# Substitutions in a minibinder against a Bacteroidota response regulator

The target was a response regulator receiver domain-containing protein from Bacteroidota.

Target sequence: MNKHSSLNILLADDDAIDRELFIEGINHTGITYTINEVENGEQVLSYLSGGIEKPDLIILDLNMPVKDGRSTLKELKNQDQFKRIPVVIMSTSNSKFDIALAYDNGANLFVVKPDDFKELVHLLTSLFSVFSPSLHLLRHHN

Starting minibinder sequence: MESLEEKLKKVRFRGKDGKEYVIQPVENTPYFISVRLINEDGDFVVFLFKKSEIGEDLEIIIKEIEEIMGAEVIVN

Predicted starting complex, target first:
Amino acid sequence: MNKHSSLNILLADDDAIDRELFIEGINHTGITYTINEVENGEQVLSYLSGGIEKPDLIILDLNMPVKDGRSTLKELKNQDQFKRIPVVIMSTSNSKFDIALAYDNGANLFVVKPDDFKELVHLLTSLFSVFSPSLHLLRHHN
Amino acid sequence: MESLEEKLKKVRFRGKDGKEYVIQPVENTPYFISVRLINEDGDFVVFLFKKSEIGEDLEIIIKEIEEIMGAEVIVN
């Protein structure tokens, strides 16, 4: 990876407005990234199996048609070739049980979707900063 | 004496998997405190805390991590 390299993100969310907000939010963080969008868990699995460059990070919504995020997370973490790709769950739920279940199923982070765009930008900035020892190549430090 | 980050980095946890997790890094922003727990195998989890809800309360952060992970603070 480049000392600075593009962060390759796979975004799985069936709601086009939520995908647009996420992308707009990440643009405000100033990181360099590429993004591929899918709309359900089957498309996540097809994308990964299709020989396309593996993402550095998967952003996974829980509530998707066809195959939801919970099932998708379990399948990803049961496959040796995909299980080490970090997965961030994004959901409107703030229930401790939903959060604990996501971590039990192998999620690296559970995020409650913010209602406010400014909060989303700060959340994404913090998220990438904390993941950054593995992704440190996204920006220079002095 | 120490920043919240320095205090958090001294805390260690025993996860349900029996592995020891340490906190690194910690990010303390105006809105969120973010912590990454990582074990010797490089497996990690991240927690985000809204400062509007918990301030910078170390004990609340530790309790939430223990509760959500099913983990225990390691006491020497």
């Amino acid at each position: 990876m480049n000392k600075h390299s593009s962060l390759n993100i796979l975004l799985a969310d069936d709601d086009a407005i939520d995908r647009e907000l996420f992308i707009e939010g990440i643009n405000h963080t100033g990181i360099t990234y590429t993004i591929n969008e899918v709309e359900n868990g089957e498309q996540v699995l097809s994308y990964l199996s299709g020989g396309i460059e593996k993402p550095d990070l998967i952003i996974l919504d829980l509530n998707m048609p066809v195959k939801d995020g919970r099932s998708t997370l379990k399948e990803l973490k049961n496959q040796d070739q995909f299980k080490r790709i970090p997965v961030v769950i994004m959901s409107t739920s703030n229930s401790k049980f939903d959060i604990a279940l996501a971590y039990d199923n192998g999620a690296n982070l559970f995020v409650v979707k913010p209602d406010d765009f400014k909060e989303l930008v700060h959340l994404l900035t913090s998220l990438f900063s904390v993941f950054s020892p593995s992704l440190h190549l996204l920006r220079h430090h002095n | 004496m120490e920043s919240l980050e320095e205090k958090l980095k001294k805390v260690r946890f025993r996860g349900k998997d029996g592995k020891e997790y340490v906190i690194q890094p910690v990010e303390n922003t105006p809105y969120f405190i973010s912590v990454r727990l990582i074990n010797e195998d490089g497996d990690f989890v991240v927690f985000l805390f809204k400062k509007s809800e918990i301030g910078e309360d170390l004990e609340i952060i530790i309790k939430e991590i223990e509760e959500i992970m099913g983990a225990e603070v390691i006491v020497n």

All structures and binding outcomes described here were predicted by computer rather than measured.

## The central strands and their flanking contacts

The first design changed binder Ser34 to Gln, Val45 to Tyr and Ile68 to Tyr, and was a far poorer predicted binder than the starting sequence, which remained the baseline. Ser34, on strand 3, had hydrogen-bonded to target Ser126. Val45 on strand 4 and Ile68 on helix 2 had both rested against target Tyr103, with Ile68 also reaching target Lys96, Ile99 and Ala100. The variant could not be placed reliably, perhaps because three larger side chains crowded the interface.

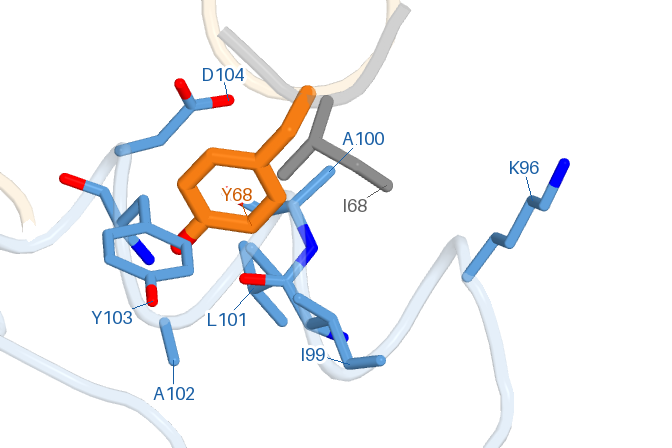
Ile68 to Tyr laid onto the baseline pose, with the old side chain gray, the new one orange, and target residues including Lys96, Ile99 and Tyr103 blue. Dashes in these pictures mark polar contacts in a single prediction; the description keeps to bonds found in a majority of the models.

Changing Phe32 to Arg, Ser34 to Asp and Val46 to Glu was expected to reduce affinity sharply. Phe32, on binder strand 3, had lain against target Glu119, His122 and Leu123. Val46, on strand 4, had formed backbone hydrogen bonds with target Tyr103 and Asn108 while its side chain met target Leu109, Val130 and Phe131. No dependable pose emerged. Burying charge against such nonpolar surfaces is costly, which may explain the result.

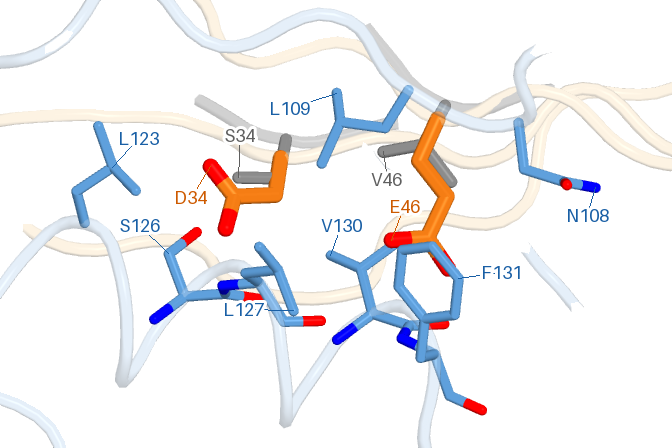
Val46 to Glu and Ser34 to Asp laid onto the baseline pose, near target Leu109, Ser126, Val130 and Phe131.

Asp41 to Ala with Phe44 to Pro gave a poorer predicted binder. Asp41, in a binder loop, had only grazed target Arg84, and alanine made no lasting contact. On strand 4, proline kept the backbone hydrogen bond to target Asn108 but lost the phenylalanine's packing against target Pro86, Asn108 and Phe131. Uncovering that patch was a plausible cost.

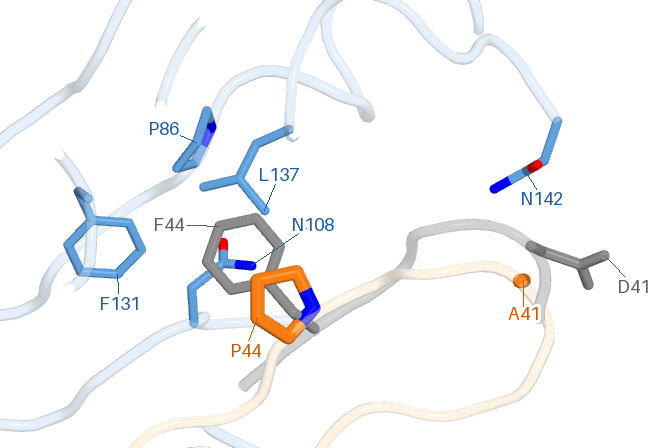
Phe44 to Pro and Asp41 to Ala, with target Pro86, Asn108 and Phe131.

A design combining Glu27 to Ser, Ser34 to Ile and Val35 to Pro was expected to reduce affinity greatly. The binder's loop residue Glu27 had hydrogen-bonded to target Ser129, whereas Val35 had scarcely reached target Val130. With no trustworthy pose, the cause was uncertain, but isoleucine could not replace the serine's hydrogen bond to target Ser126, and proline may have distorted strand 3.

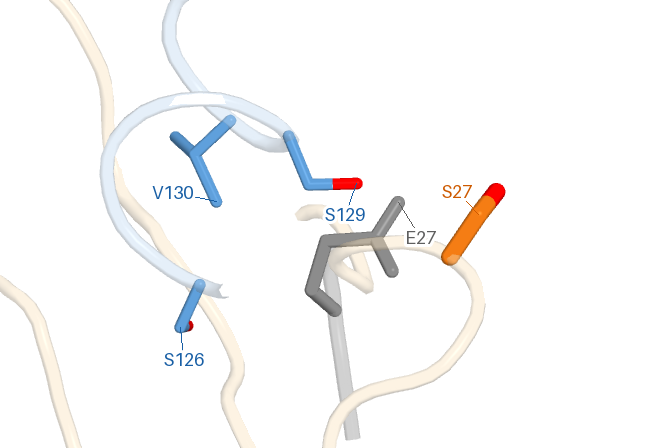
Glu27 to Ser laid onto the baseline pose, beside target Ser126, Ser129 and Val130.

Asp43 to Asn together with Phe44 to Asn made a poorer predicted binder. Neutralizing position 43 on strand 4 removed its salt bridge to target Arg84. Asparagine at 44, like proline before it, preserved the backbone bond to target Asn108 without the packing. Binder Arg36 gained a hydrogen bond to the backbone of target Val130, apparently too little to compensate.

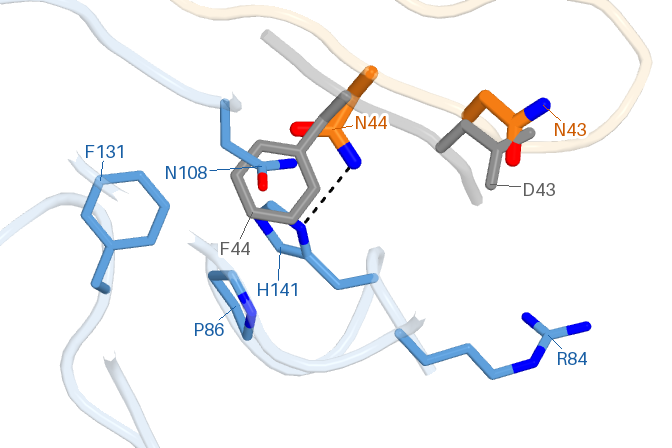
Phe44 to Asn and Asp43 to Asn, with target Arg84, Pro86, Asn108 and Phe131.

Predicted affinity was essentially unchanged by Asp43 to Glu and Val45 to Ile, and neither was adopted. Isoleucine sat against target Tyr103 as valine had, consistent with their similar branched, nonpolar shapes. Glutamate kept the negative charge but lost the salt bridge to target Arg84, suggesting that this bridge was dispensable, unless the isoleucine offset its loss.

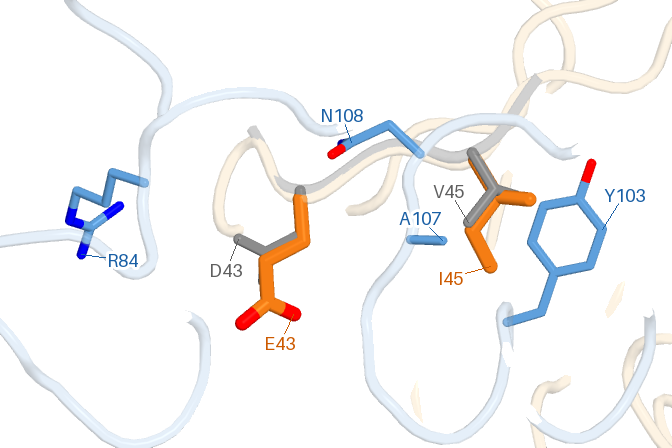
Val45 to Ile and Asp43 to Glu, with target Arg84, Tyr103 and Asn108.

Thr29 to His and Leu48 to Trp were together expected to reduce affinity. In the binder loop, histidine turned a marginal contact with target Ser126 into a hydrogen bond with packing. On strand 4, tryptophan kept the leucine's contact with target Leu109 and added target Leu123, Ser126 and Leu127. Although binder Glu27 lost its packing against target Ser129, the contacts mostly grew and did not readily explain the decline.

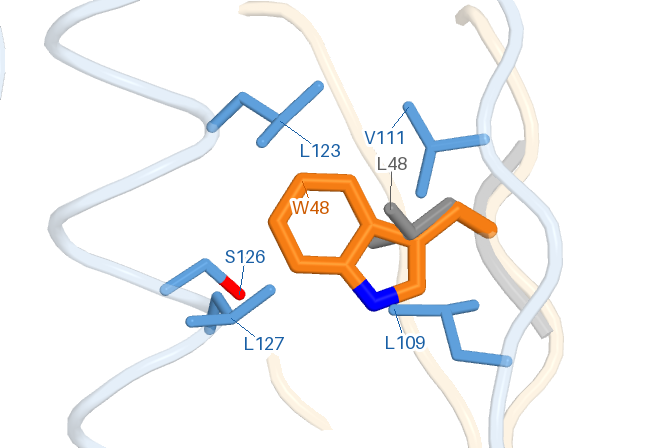
Leu48 to Trp among target Leu109, Leu123, Ser126 and Leu127.

With Glu27 to Ile and Phe44 to Arg, the design was a much poorer predicted binder. Its position on the target was too uncertain to assign contacts. Isoleucine had no side-chain group to continue the hydrogen bond to target Ser129, and arginine brought a charge where a ring had covered target Pro86 and Phe131. Either could have contributed.

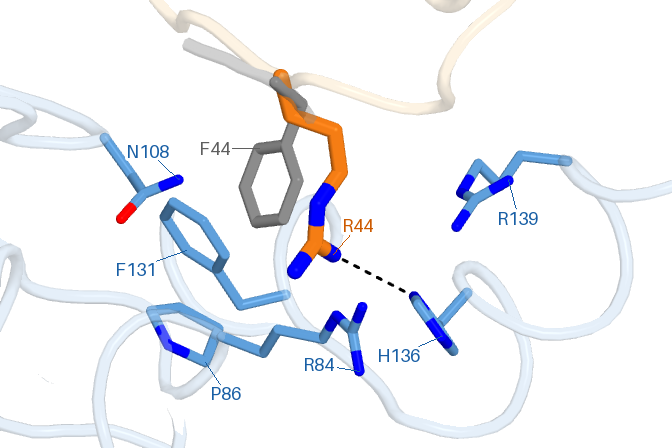
Phe44 to Arg, with target Arg84, Pro86, Asn108 and Phe131.

The combination of Phe44 to Leu, Leu48 to Arg and Glu64 to Pro was expected to reduce affinity severely. No reliable complex was obtained. Arginine replaced a nonpolar partner of target Leu109, while proline removed the charge that had paired with target Lys96 and may have disrupted binder helix 2. The effect of shrinking the side chain beside target Phe131 could not be separated from these.

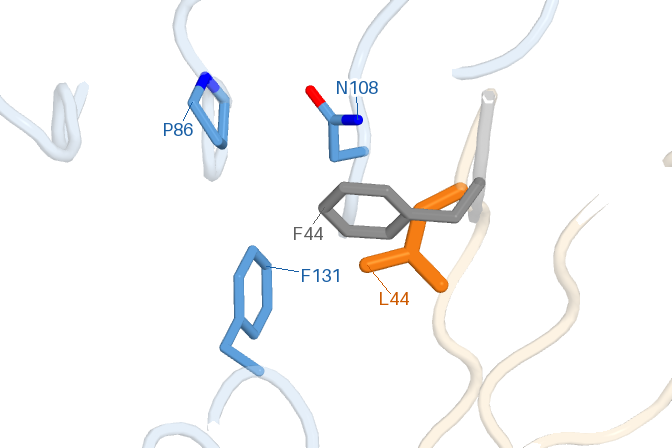
Phe44 to Leu laid onto the baseline pose, near target Pro86, Asn108 and Phe131.

## The charged contacts

Lys16 to Glu, Phe47 to Ile and Glu67 to Arg produced a poorer predicted binder. Binder Lys16, in a loop, had formed a salt bridge with target Asp104, and Glu67 on helix 2 had formed one with target Lys96. Both reversals put like charges close together, probably replacing attraction with repulsion. Isoleucine on strand 4 also only brushed target Tyr103, where phenylalanine had packed.

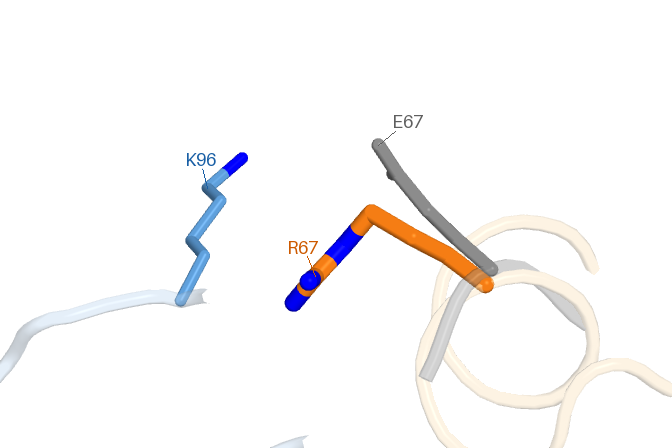
Glu67 to Arg beside target Lys96.

Substituting Thr29 to Lys and Lys50 to Tyr was expected to reduce affinity. Lysine at 29 remained at the fringe of target Ser126. On strand 4, tyrosine exchanged the salt bridge to target Glu119 for a hydrogen bond to the backbone of target Val112. That may have been an unfavorable trade, though binder Glu27 and Phe32 also shifted their contacts.

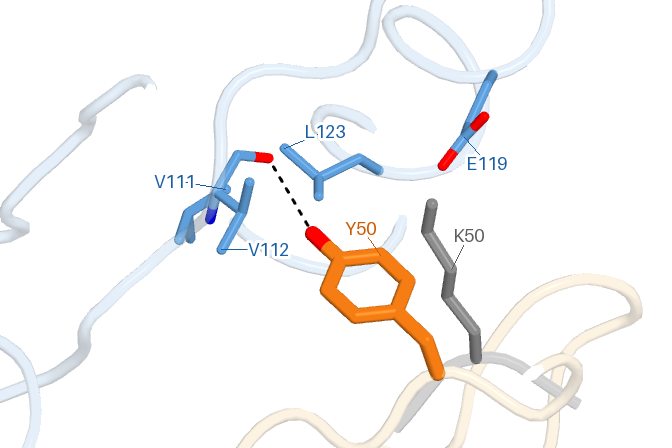
Lys50 to Tyr, with target Val111, Val112, Glu119 and Leu123.

## The target's Phe131 patch and the helix leading to it

Phe44 to Leu, alone, was expected to enhance affinity, and this design became the baseline. Leucine retained the backbone bond to target Asn108 and the contact with target Phe131, while giving up packing against target Pro86 and Asn108. Binder Arg36 also settled against target Val130. A smaller nonpolar side chain seemed to fit better here, implying that the earlier design containing this leucine had suffered from its other substitutions.

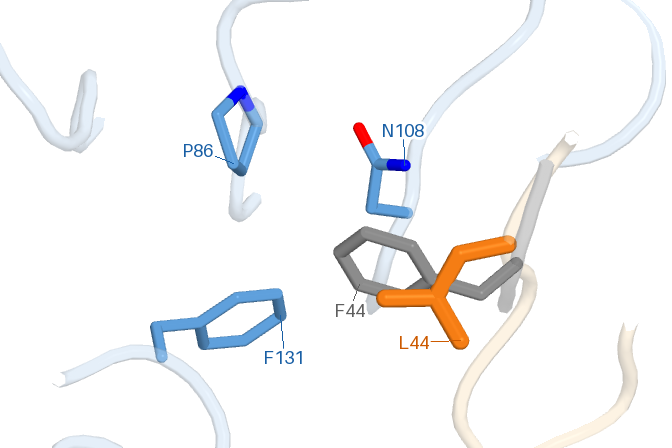
Phe44 to Leu, with target Pro86, Asn108 and Phe131.

Adding Glu27 to Pro, Tyr31 to His and Lys50 to Tyr gave a better predicted binder, and all three entered the baseline. Proline gave up the hydrogen bond to target Ser129, but histidine in the same loop gained one to target His122. Tyrosine this time hydrogen-bonded to target Glu119 and lay against it. Binder Thr29 now hydrogen-bonded to target Ser126, as did the backbone of binder Gly42 to target Arg84. Proline may have favored a useful loop shape, but no single substitution could be credited.

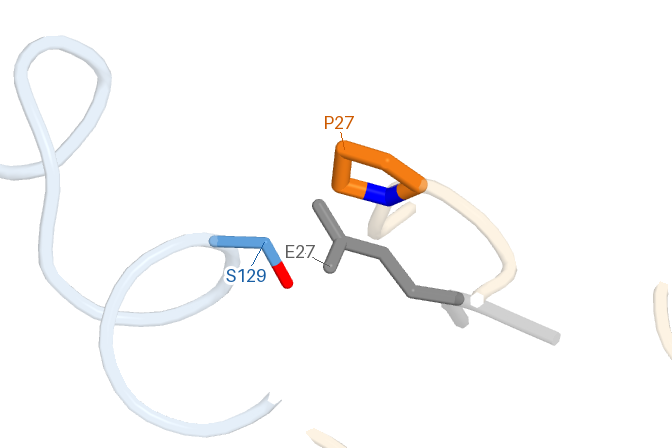
Glu27 to Pro near target Ser129, with the old binder laid onto the new pose.

His31 to Tyr, Phe32 to Tyr and Leu44 to Phe yielded a poorer predicted binder than this new baseline. Position 31 lost its hydrogen bond to target His122, and position 32 stopped touching that residue. Phenylalanine at 44 recovered its broader packing, including target Pro86, but the bond from binder Gly42 to target Arg84 disappeared. The lost hydrogen bonds may have outweighed the added packing.

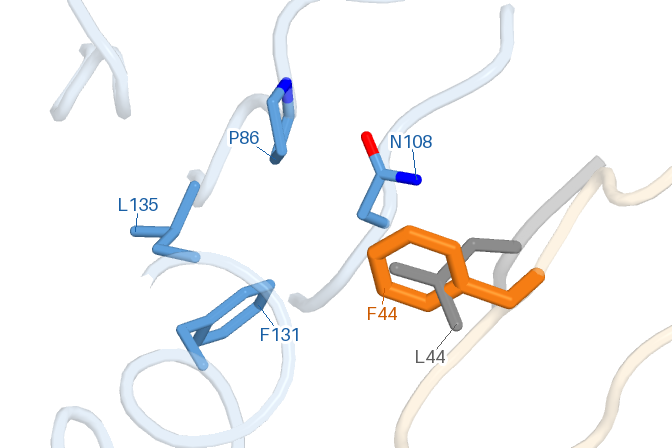
Leu44 to Phe, with target Pro86, Asn108, Phe131 and Leu135.

The single substitution Thr29 to Phe was expected to reduce affinity greatly. The ring spread across target Ser126, Ser129 and Val130 but could not supply threonine's hydrogen bond to Ser126. Histidine had made such a bond in an earlier design that still fared worse, and lysine had also accompanied a decline, so this loop position probably favored small size as well as polarity.

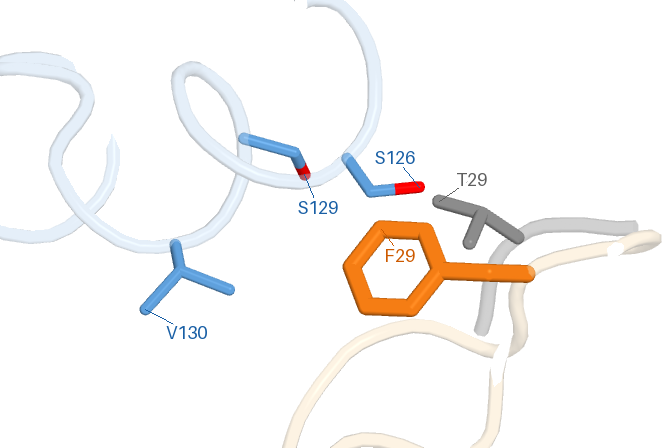
Thr29 to Phe beside target Ser126, Ser129 and Val130.

Phe32 to Tyr paired with Tyr50 to Lys made a better predicted binder, and both were carried into the baseline. Tyrosine at 32 kept the ring's contacts with target His122, Leu123 and Ser126. Lysine restored the salt bridge to target Glu119, and binder Leu48 gained contact with target Leu127. The restored charge pair was a plausible contributor, so the earlier gain with Tyr50 may have come from its companions, although neither position was changed alone.

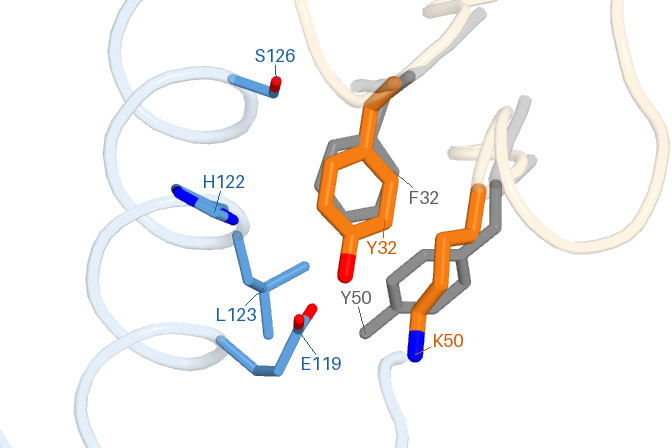
Phe32 to Tyr and Tyr50 to Lys, with target Glu119, His122, Leu123 and Ser126.

A design carrying Pro27 to Glu and Leu44 to Trp was a far poorer predicted binder. Proline had rested against target Ser129 and Leu135, and glutamate replaced this with a hydrogen bond to Ser129. Tryptophan covered target Pro86, Asn108 and Phe131, yet binder Asp41 and Gly42 lost their backbone bonds to target Arg84, and binder Thr29 lost its packing against target Ser126. As with phenylalanine, a large ring at 44 may have displaced the neighboring backbone.

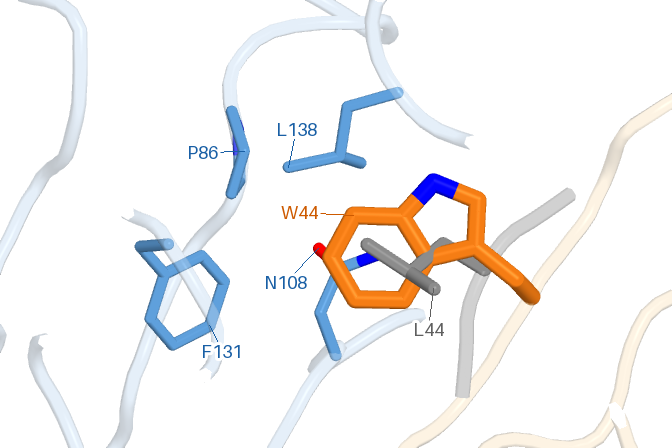
Leu44 to Trp, with target Pro86, Asn108 and Phe131.

## The periphery and the interface as a whole

Lys9 to Leu and Val26 to Ala left predicted affinity about the same, and the baseline was kept. Neither position, on binder helix 1 and in a loop respectively, held a persistent contact with the target before or after, consistent with the neutral result.

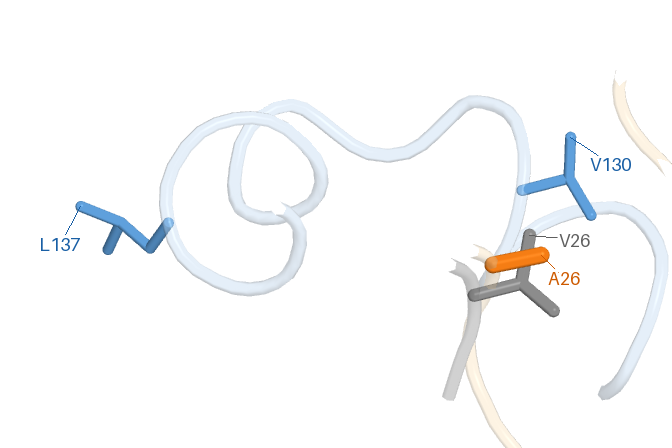
Val26 to Ala, with target Val130 and Leu137.

The best design overall was the baseline established by Phe32 to Tyr and Tyr50 to Lys. It was a far better predicted binder than the start, with a confidently modelled interface. Its net substitutions were Glu27 to Pro, Tyr31 to His, Phe32 to Tyr and Phe44 to Leu, since position 50 had returned to lysine.

Final minibinder sequence: MESLEEKLKKVRFRGKDGKEYVIQPVPNTPHYISVRLINEDGDLVVFLFKKSEIGEDLEIIIKEIEEIMGAEVIVN

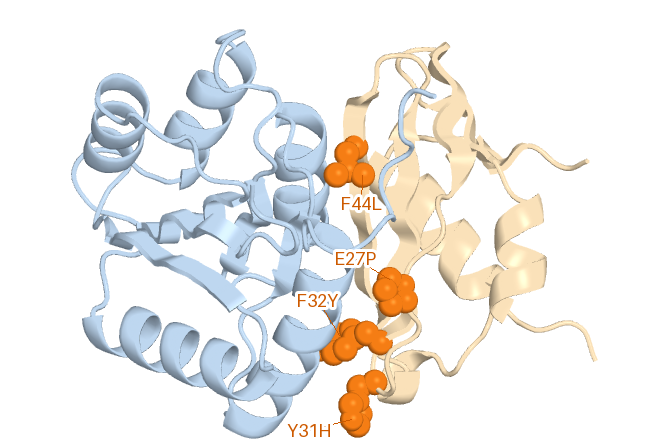
The whole final complex, with the target pale blue, the binder pale orange, and side chains that differ from the start as orange spheres.

The predictions favored an interface built on binder strand 4, with backbone hydrogen bonds to target Tyr103 and Asn108 and nonpolar side chains from positions 44 to 48. Binder Val45 and Phe47, helped by Ile68, covered target Tyr103, while binder Leu44, Val46 and Leu48 covered target Leu109, Leu127, Val130 and Phe131. Leucine at 44 was the only improvement isolated by a single substitution.

Along the target helix from His122 to Ser129, the favored binder combination was proline at 27, a small hydrogen-bonding threonine at 29, histidine at 31 and an aromatic ring at 32. Complementary charges completed the interface: binder Lys16 and Lys50 faced target Asp104 and Glu119, and binder Glu64 and Glu67 faced target Lys96.

The predictions disfavored designs that reversed charge pairs, put charged or polar side chains on the nonpolar patch, placed proline in a strand or helix, or added bulk at binder positions 29, 44 or 48, although most of this evidence came from combined substitutions. Larger rings repeatedly touched more of the target in designs with lower predicted affinity.